Target, a peptidoglycan-binding protein from Myxococcota (possibly one domain of it): MNSRSMLDALGYGTDRRELERFQRDYNRLPPKRLLPLTGRFDEATAQAIELAYESRELFKLARDGV

Starting antibody Fv: VH: QVQLQQSGPELEKPGASVKISCKASGYTSTDAATNWVKQSHGKSLEWIGLILFDSGFTSYNQKFRGKATLTVDKSSSTAYMDLLSLTSEDSAVYFCARIEHQPEPTVYWGSGTPVTVSS VL: DIELTQSPAIMSASPGEKVTMTCSASSSVSALHWYQQKSGTSPKRWIYDISNLESGVPGRFSGSGSGNSYSLTISSVEAEDDATYYCQQFDSLTVTFGSGTKVEIK

A model of the two together, with the target as the first chain:
């Protein structure tokens, strides 16, 4: 399963605005491993997507507060 | 469009328990979280917690641990909140809410469930 | 524990006036949102990520701020803006709502 498919499964599109939204949401996840808010599919963001997907329950708990 | 339908008003005695429901309909994802929010009369909003619909995992505001219990029934697309050991301080309107991420991030709210605890 | 303090608690305005309300955070937040709630209804997210208007929100609304201090401004109020406005943040798995600013339109 590639990182684009993982990103889609987490509920994000793949355009720059949606990748930036992922980066912001990921940066709220403890222990706050901060990504630059580039909106790009760089190596750090791809790794973050894989980590978020592998721990997707924690990621969703950290993202989905209203 | 997502719609969240909450159960009707509750009138209870101190010491009782109540279970309120939030049924999602329309275009819904299986991975959405349902949040619960308390609003006492004329007061601000207090976040109670959220529950992931697909896994049943929860996160609670520490203030509400022991007071509220969140559950889901996936087959009926319904989230539940149990309020235990009711006191007059639990009298409030309780809202459910969720974020749907596709096609774009949108926040949906239920209409609220009034709970009145009589003295 | 992040506390969100809104000011003023209540304000009155006449149609056409400019209204500004503030939200002060006890520590820096990564994002701040605003909700509108009309009497007897559920809240609606109104502004997200400091300055982005939700779909259908009139252009007279704006949001600004950074760090610990945020504002919601209505450039020229209308009768339909009579509501309570709450700021909100979500950091470290905990959602916090502000105390609210009630806007009464004369």
């Amino acid at each position: 399963m590639n990182s684009r498919s993982m990103l889609d499964a987490l509920g994000y599109g793949t355009d720059r605005r949606e990748l930036e939204r992922f980066q912001r949401d990921y940066n709220r996840l403890p222990p706050k491993r901060l990504l630059p808010l580039t909106g790009r599919f760089d190596e750090a963001t791809a790794q973050a997507i894989e980590l978020a997907y592998e721990s997707r329950e924690l990621f969703k708990l950290a993202r989905d507060g209203v | 469009q997502v719609q969240l339908q909450q159960s009707g008003p509750e009138l209870e005695k101190p010491g009782a328990s109540v279970k309120i429901s939030c049924k999602a309909s329309g275009y819904t994802s299986t991975d959405a979280a349902t949040n619960w929010v308390k609003q006492s009369h004329g007061k601000s909003l207090e976040w109670i917690g959220l529950i992931l619909f697909d896994s049943g995992f929860t996160s609670y505001n520490q203030k509400f641990r022991g007071k509220a219990t969140l559950t889901v029934d996936k087959s009926s697309s319904t989230a539940y909140m149990d309020l235990l050991s009711l006191t007059s301080e639990d009298s409030a309107v309780y809202f459910c809410a969720r974020i749907e991420h596709q096609p774009e991030p949108t926040v949906y709210w239920g209409s609220g469930t009034p709970v009145t605890v009589s003295s | 524990d992040i506390e969100l303090t809104q000011s003023p608690a209540i304000m009155s305005a006449s149609p056409g006036e400019k209204v500004t309300m503030t939200c002060s955070a006890s520590s820096s937040v990564s994002a701040l949102h605003w909700y509108q709630q009309k009497s007897g209804t559920s809240p609606k997210r109104w502004i997200y990520d400091i300055s982005n208007l939700e779909s259908g929100v009139p252009g007279r609304f704006s949001g600004s701020g950074s760090g610990n201090s945020y504002s919601l401004t209505i450039s020229s109020v209308e009768a339909e803006d009579d509501a309570t406005y709450y700021c909100q943040q979500f950091d470290s798995l905990t959602v916090t709502f502000g105390s609210g600013t009630k806007v009464e339109i004369k």

The site centres on target Glu57 through Val66, a helix and the tail after it. Heavy CDR2 lies against target Glu57, Lys60 and Leu61, both chains surround the tail, and heavy CDR3 reaches across to target Gly11 and Arg21. Numbering is sequential along each chain. All structures and outcomes here are computed, so the verdicts reflect predicted interface scores and no measured affinity. Each trial modifies the best design so far, the parent sequence.

Trial 1, heavy F57N + heavy A97L + light L93F, is inferior by the score. The pose changes: heavy Asn57 hydrogen-bonds to the target Asp64 backbone, whereas phenylalanine lay against Glu57. Light Leu93 covered target Leu58, Leu61 and Ala62, but the bulkier ring only grazes Leu58. Heavy Leu97 finds no stable partner.

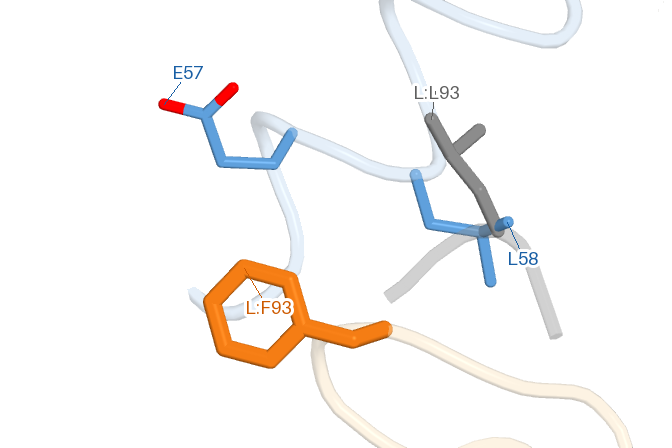
Light L93F near target Glu57 and Leu58, with the old binder overlaid on the new pose (old side chain gray, new orange, target blue). These views use one predicted model apiece and draw its polar contacts as dashes; the discussion ignores those that don't recur across predictions.

Trial 2, heavy N35A + heavy F57V + light F90L, is expected to reduce affinity. Alanine cannot make heavy Asn35's hydrogen bonds to the backbone of target Asp64 and Val66, and light Leu90 gives up the ring's packing along target Ala62 to Gly65. Heavy Val57 touches target Glu57 and Leu61, apparently too little compensation.

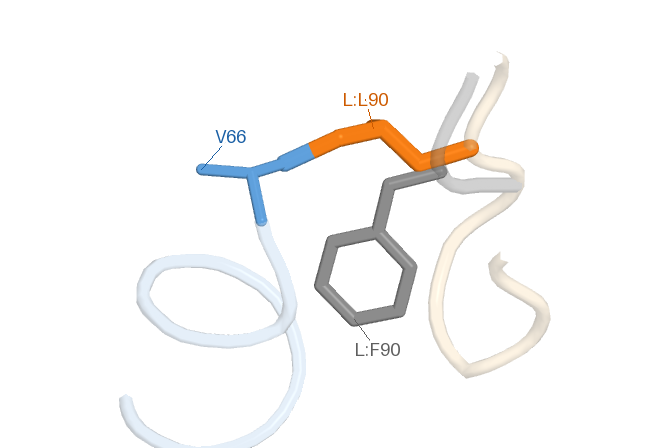
Light F90L beside target Val66, in the new pose.

Trial 3, heavy T58I + heavy A97L + heavy H101R, is far inferior by the score. No reliable pose emerges. Heavy His101 hydrogen-bonded to target Arg21, Arg63 and Asp64, so arginine may suffer charge repulsion there, though the other replacements could contribute.

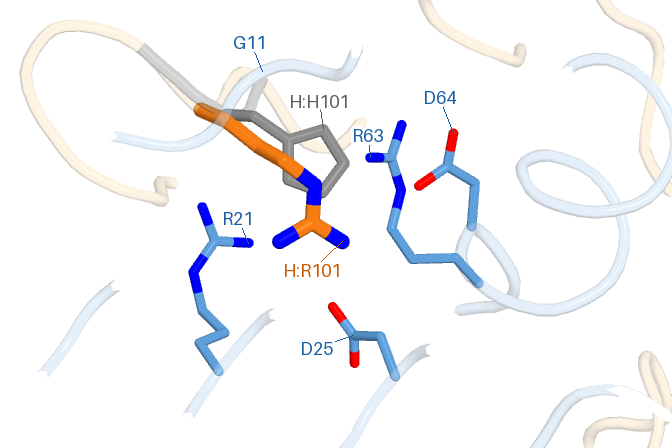
Heavy H101R overlaid on the parent pose, near target Arg21, Arg63 and Asp64.

In trial 4, heavy N35V + heavy T58L + light Y48S is expected to reduce affinity sharply. The binding mode is uncertain, but valine lacks the amide with which heavy Asn35 held the tail, and serine is probably too short to keep light Tyr48's hydrogen bond to target Arg17.

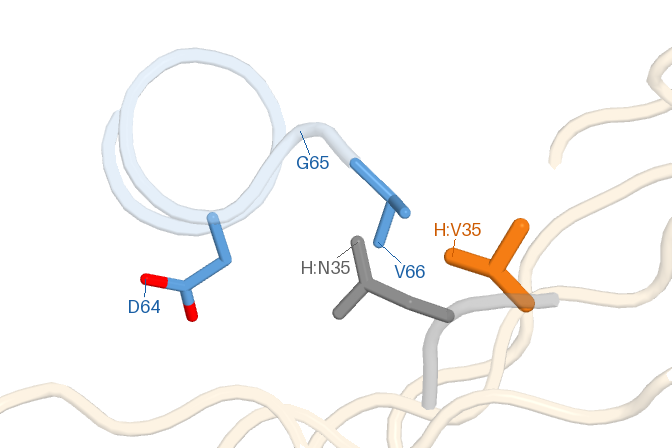
Heavy N35V beside target Asp64, Gly65 and Val66.

Trial 5 combines heavy A97L + light D91E and scores far below the parent sequence. The complex cannot be placed with confidence. Heavy Ala97 skimmed target Val66, where leucine may not fit, and glutamate keeps light Asp91's charge but might misalign its salt bridge to target Lys32.

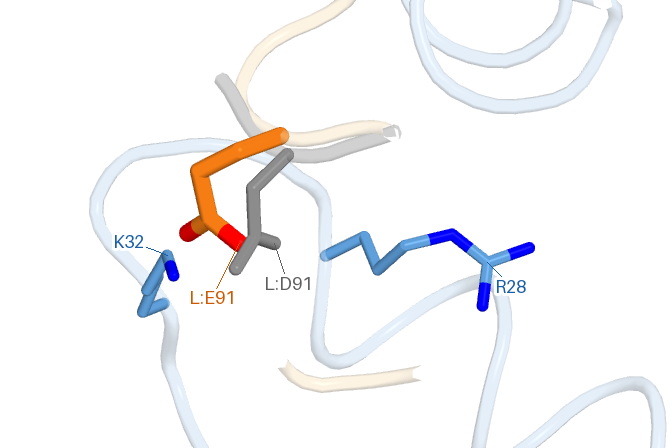
Light D91E on the parent pose, near target Arg28 and Lys32.

For trial 6, heavy H101F + light L93F, a large affinity loss is predicted. Without a dependable pose the cause is conjecture: phenylalanine cannot reproduce heavy His101's hydrogen bonds, and at light 93 it may crowd the target helix.

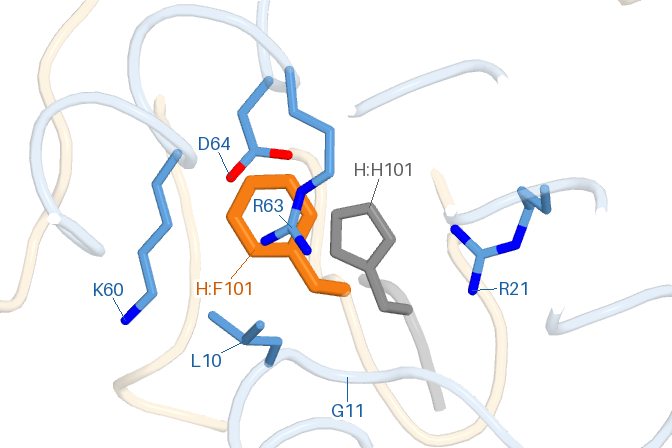
Heavy H101F on the parent pose, among target Arg21, Arg63 and Asp64.

Trial 7, heavy S55A + heavy I99L + light Q88N, is superior by the score and becomes the parent sequence. The contacts explain this poorly. Heavy Leu99 sits more loosely on target Asp64 and Val66 than isoleucine did, light Asn88 and Tyr35 lose the hydrogen bonds to target Val66, and heavy 55 still only brushes target Glu57. Heavy Gln102 does trade packing on target Gly11 for a hydrogen bond to Glu18, which may help.

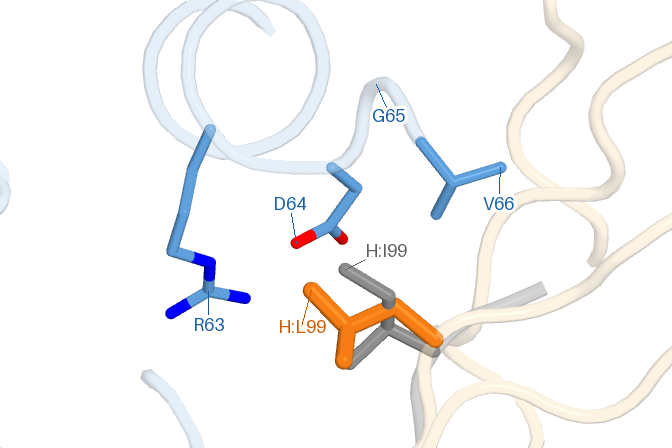
Heavy I99L beside target Arg63 through Val66.

Trial 8, heavy F57T + heavy H101Q, is expected to enhance affinity, and both replacements are carried forward. Heavy Thr57 exchanges aromatic packing on target Glu57 and Leu61 for a hydrogen bond to Glu57, plausibly a better match for a carboxylate. Heavy Gln101 loses histidine's hydrogen bond to target Arg63 but keeps those to Arg21 and Asp64, adding a backbone hydrogen bond with Arg21 and contact with Gly11. Elsewhere, heavy Ala55 settles against target Glu57, while heavy Trp109 and light Tyr35 close around target Val66. Neither replacement can be credited alone.

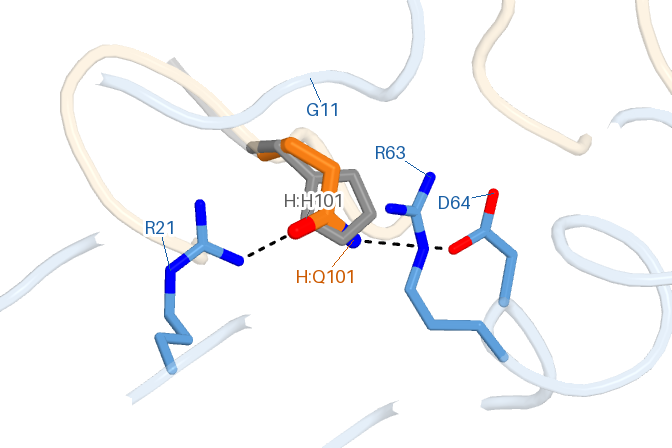
Heavy H101Q among target Gly11, Arg21, Arg63 and Asp64.

Trial 9, heavy D31Y + heavy A97L + heavy R98E, is far inferior to this new parent by the score. Its pose is unresolved. Tyrosine cannot form heavy Asp31's salt bridge to target Lys60, and the other replacements, at positions that scarcely reached target Val66, may disturb the base of heavy CDR3.

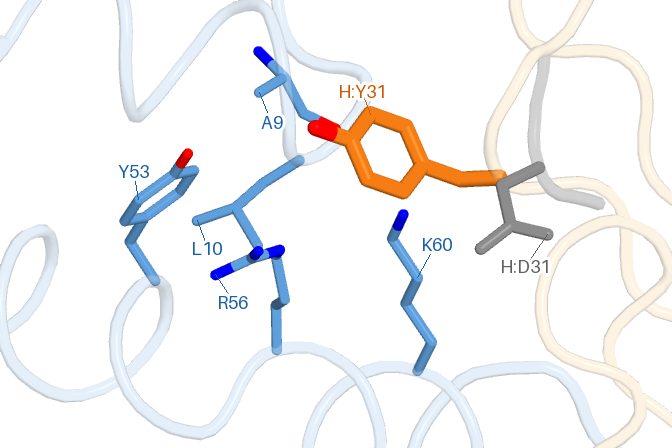
Heavy D31Y on the parent pose, near target Arg56 and Lys60.

With trial 10, heavy T58W + heavy Q101W + light D91W, predicted affinity falls. Heavy Trp101 merely grazes target Arg63 and Asp64, abandoning glutamine's polar network, and heavy Trp58 makes no lasting contact. Light Trp91 reaches target Pro30, where aspartate had only skimmed Arg28 and Lys32, but this seems insufficient.

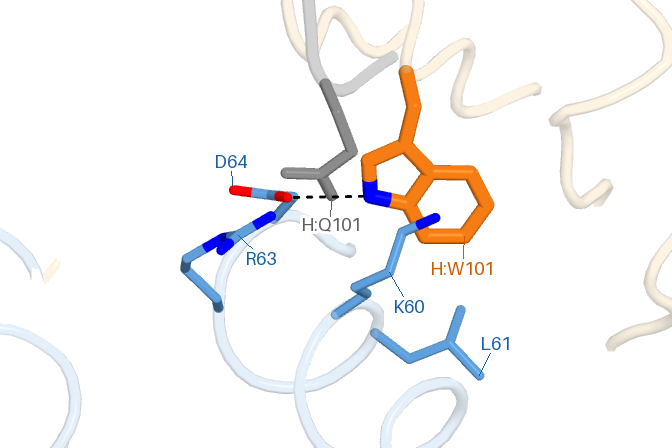
Heavy Q101W near target Arg63 and Asp64, in the new pose.

Trial 11, heavy L52T + heavy T57D + heavy Q102N, is much inferior by the score. No trustworthy complex results. Heavy Leu52 spanned target Glu57, Lys60 and Leu61, which threonine may cover poorly. Heavy Asp57 would put like charge beside target Glu57, and heavy Asn102 may fall short of target Gly11 and Glu18.

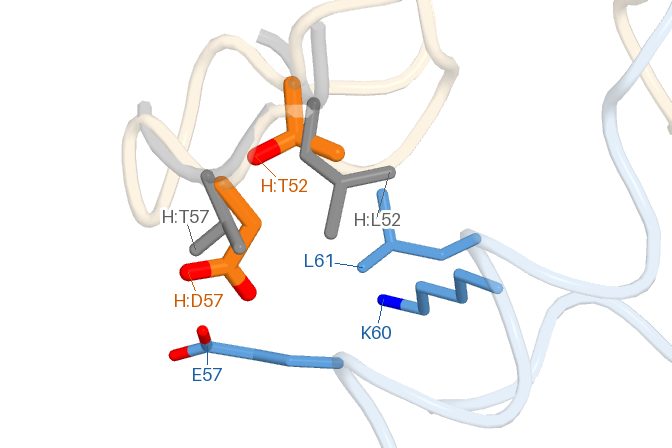
Heavy L52T + heavy T57D on the parent pose, against target Glu57, Lys60 and Leu61.

Trial 12, heavy Q102V + heavy P105D, is expected to reduce affinity greatly. Valine forfeits heavy Gln102's hydrogen bonds to target Glu18 and the Gly11 backbone. Heavy Asp105 swaps proline's packing on target Arg21 for a salt bridge to Arg28, so a new ion pair does not guarantee a better score.

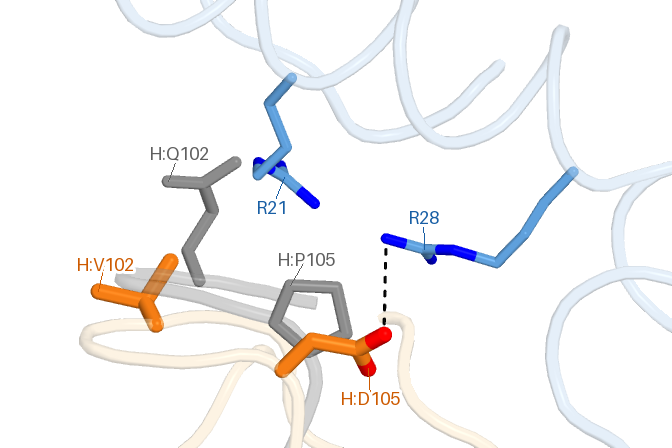
Heavy Q102V + heavy P105D near target Arg21 and Arg28, in the new pose.

In trial 13, heavy N35L + heavy A55L + light L93F comes out far inferior by the score. The docking is unreliable. Leucine cannot supply heavy Asn35's hydrogen bonds to the tail, and the other replacements add bulk where smaller residues already met target Glu57, Leu61 and Ala62.

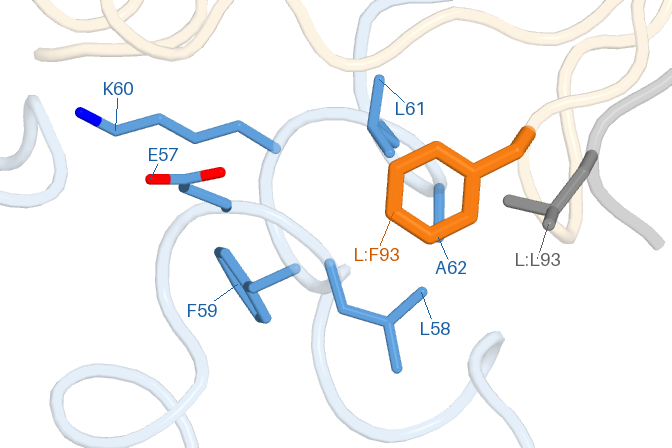
Light L93F on the parent pose, along target Glu57 through Ala62.

Trial 14, heavy A33N + heavy A55S + heavy Q102I, brings a steep drop in expected affinity. Heavy Asn33 and Ser55 turn packing into hydrogen bonds with target Asp64 and Glu57, respectively. However, heavy Ile102 disengages, and neighbouring Gln101 loses its target Gly11 contact and backbone hydrogen bond with Arg21. As in trial 12, a polar anchor at heavy 102 appears hard to spare.

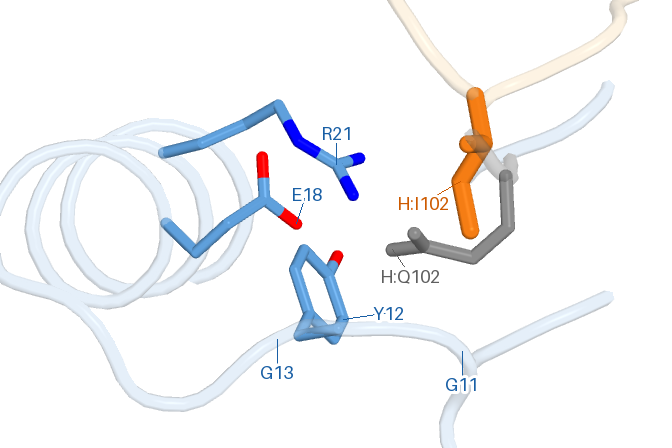
Heavy Q102I near target Gly11, Glu18 and Arg21.

Trial 15, heavy A55S + heavy L99I + heavy Q101H, restores starting residues and is inferior by the score. Heavy Ser55 hydrogen-bonds to target Glu57, and heavy Ile99 again rests on target Asp64 and Val66. Heavy His101 bonds to target Arg63 and Asp64 but lacks glutamine's links to Gly11 and Arg21, a loss that may outweigh those gains.

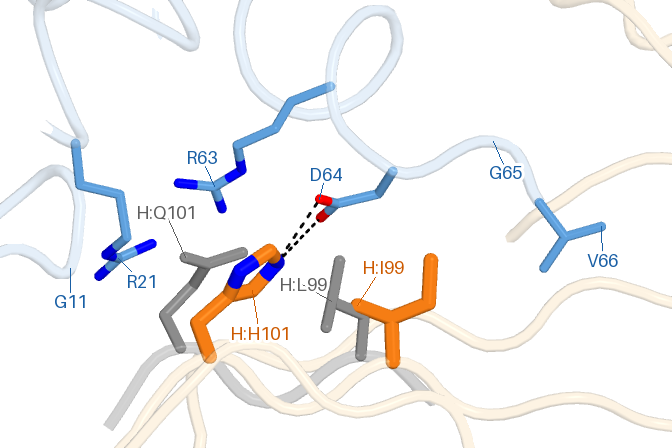
Heavy Q101H + heavy L99I with target Gly11, Arg21 and Arg63 through Val66.

Trial 16, heavy L50F + light D49N, is expected to reduce affinity substantially. The model gives no convincing placement. A ring may be too large where heavy Leu50 met target Leu61, and neutral asparagine cannot preserve light Asp49's salt bridge to target Arg28.

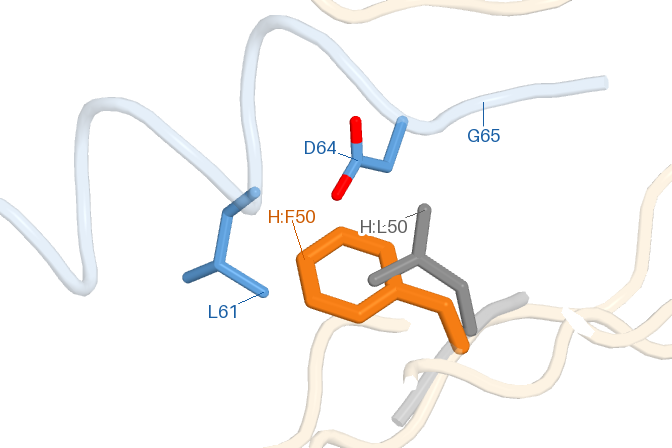
Heavy L50F on the parent pose, near target Leu61, Asp64 and Gly65.

Trial 17, heavy T57Q + heavy S59N + light D91Y, is far inferior by the score. Local contacts hardly account for this: heavy Gln57 keeps the hydrogen bond to target Glu57 and adds packing, heavy 59 stays marginal, and light Tyr91 loses only faint contacts. The cost may be indirect, since heavy Gln101 loosens from target Gly11 and Arg21, and heavy Trp109 from target Val66.

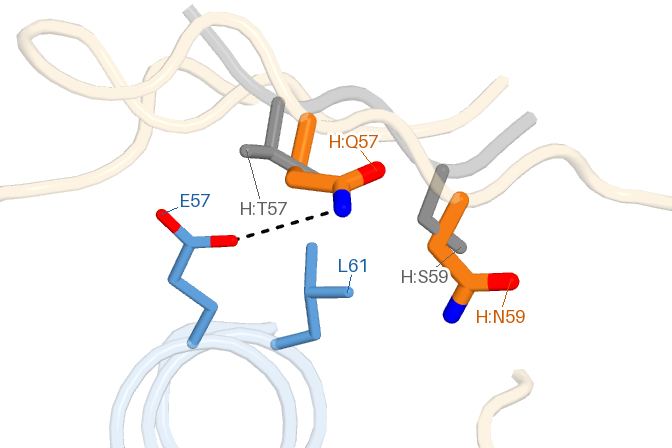
Heavy T57Q + heavy S59N beside target Glu57 and Leu61.

The best design overall comes from trial 8 and is far superior to the start by the score, with a confidently predicted interface. It carries heavy S55A + heavy F57T + heavy I99L + heavy H101Q + light Q88N.

Final Fv: VH: QVQLQQSGPELEKPGASVKISCKASGYTSTDAATNWVKQSHGKSLEWIGLILFDAGTTSYNQKFRGKATLTVDKSSSTAYMDLLSLTSEDSAVYFCARLEQQPEPTVYWGSGTPVTVSS VL: DIELTQSPAIMSASPGEKVTMTCSASSSVSALHWYQQKSGTSPKRWIYDISNLESGVPGRFSGSGSGNSYSLTISSVEAEDDATYYCNQFDSLTVTFGSGTKVEIK

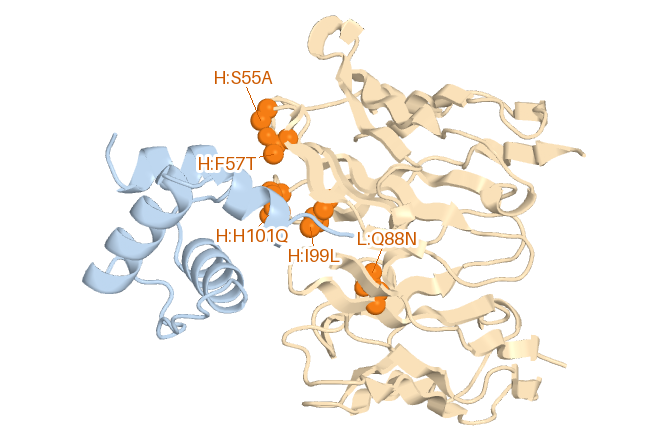
The final complex, with the target pale blue, the binder pale orange and side chains that differ from the start as orange spheres.

The predictions favor a binder that holds the target's tail, its adjoining helix and the patch around Arg21 together, although grouped replacements make each position's preference an inference. At the tail, they favor an amide at heavy 35 for backbone hydrogen bonds, light Phe90 lying alongside, and heavy Val107 and Trp109 with light Tyr35 and Val95 enclosing target Val66. Along the helix, they favor leucines at heavy 50, heavy 52 and light 93 around target Leu61, and small heavy Ala55 and Thr57 facing target Glu57. Glutamines at heavy 101 and 102 suit target Gly11, Glu18, Arg21 and Asp64, while heavy Asp31 and light Asp49 pair with target Lys60 and Arg28.

They disfavor combinations containing nonpolar residues at heavy 35 or 102, arginine or large aromatics at heavy 101, leucine at heavy 97, or phenylalanine at light 93.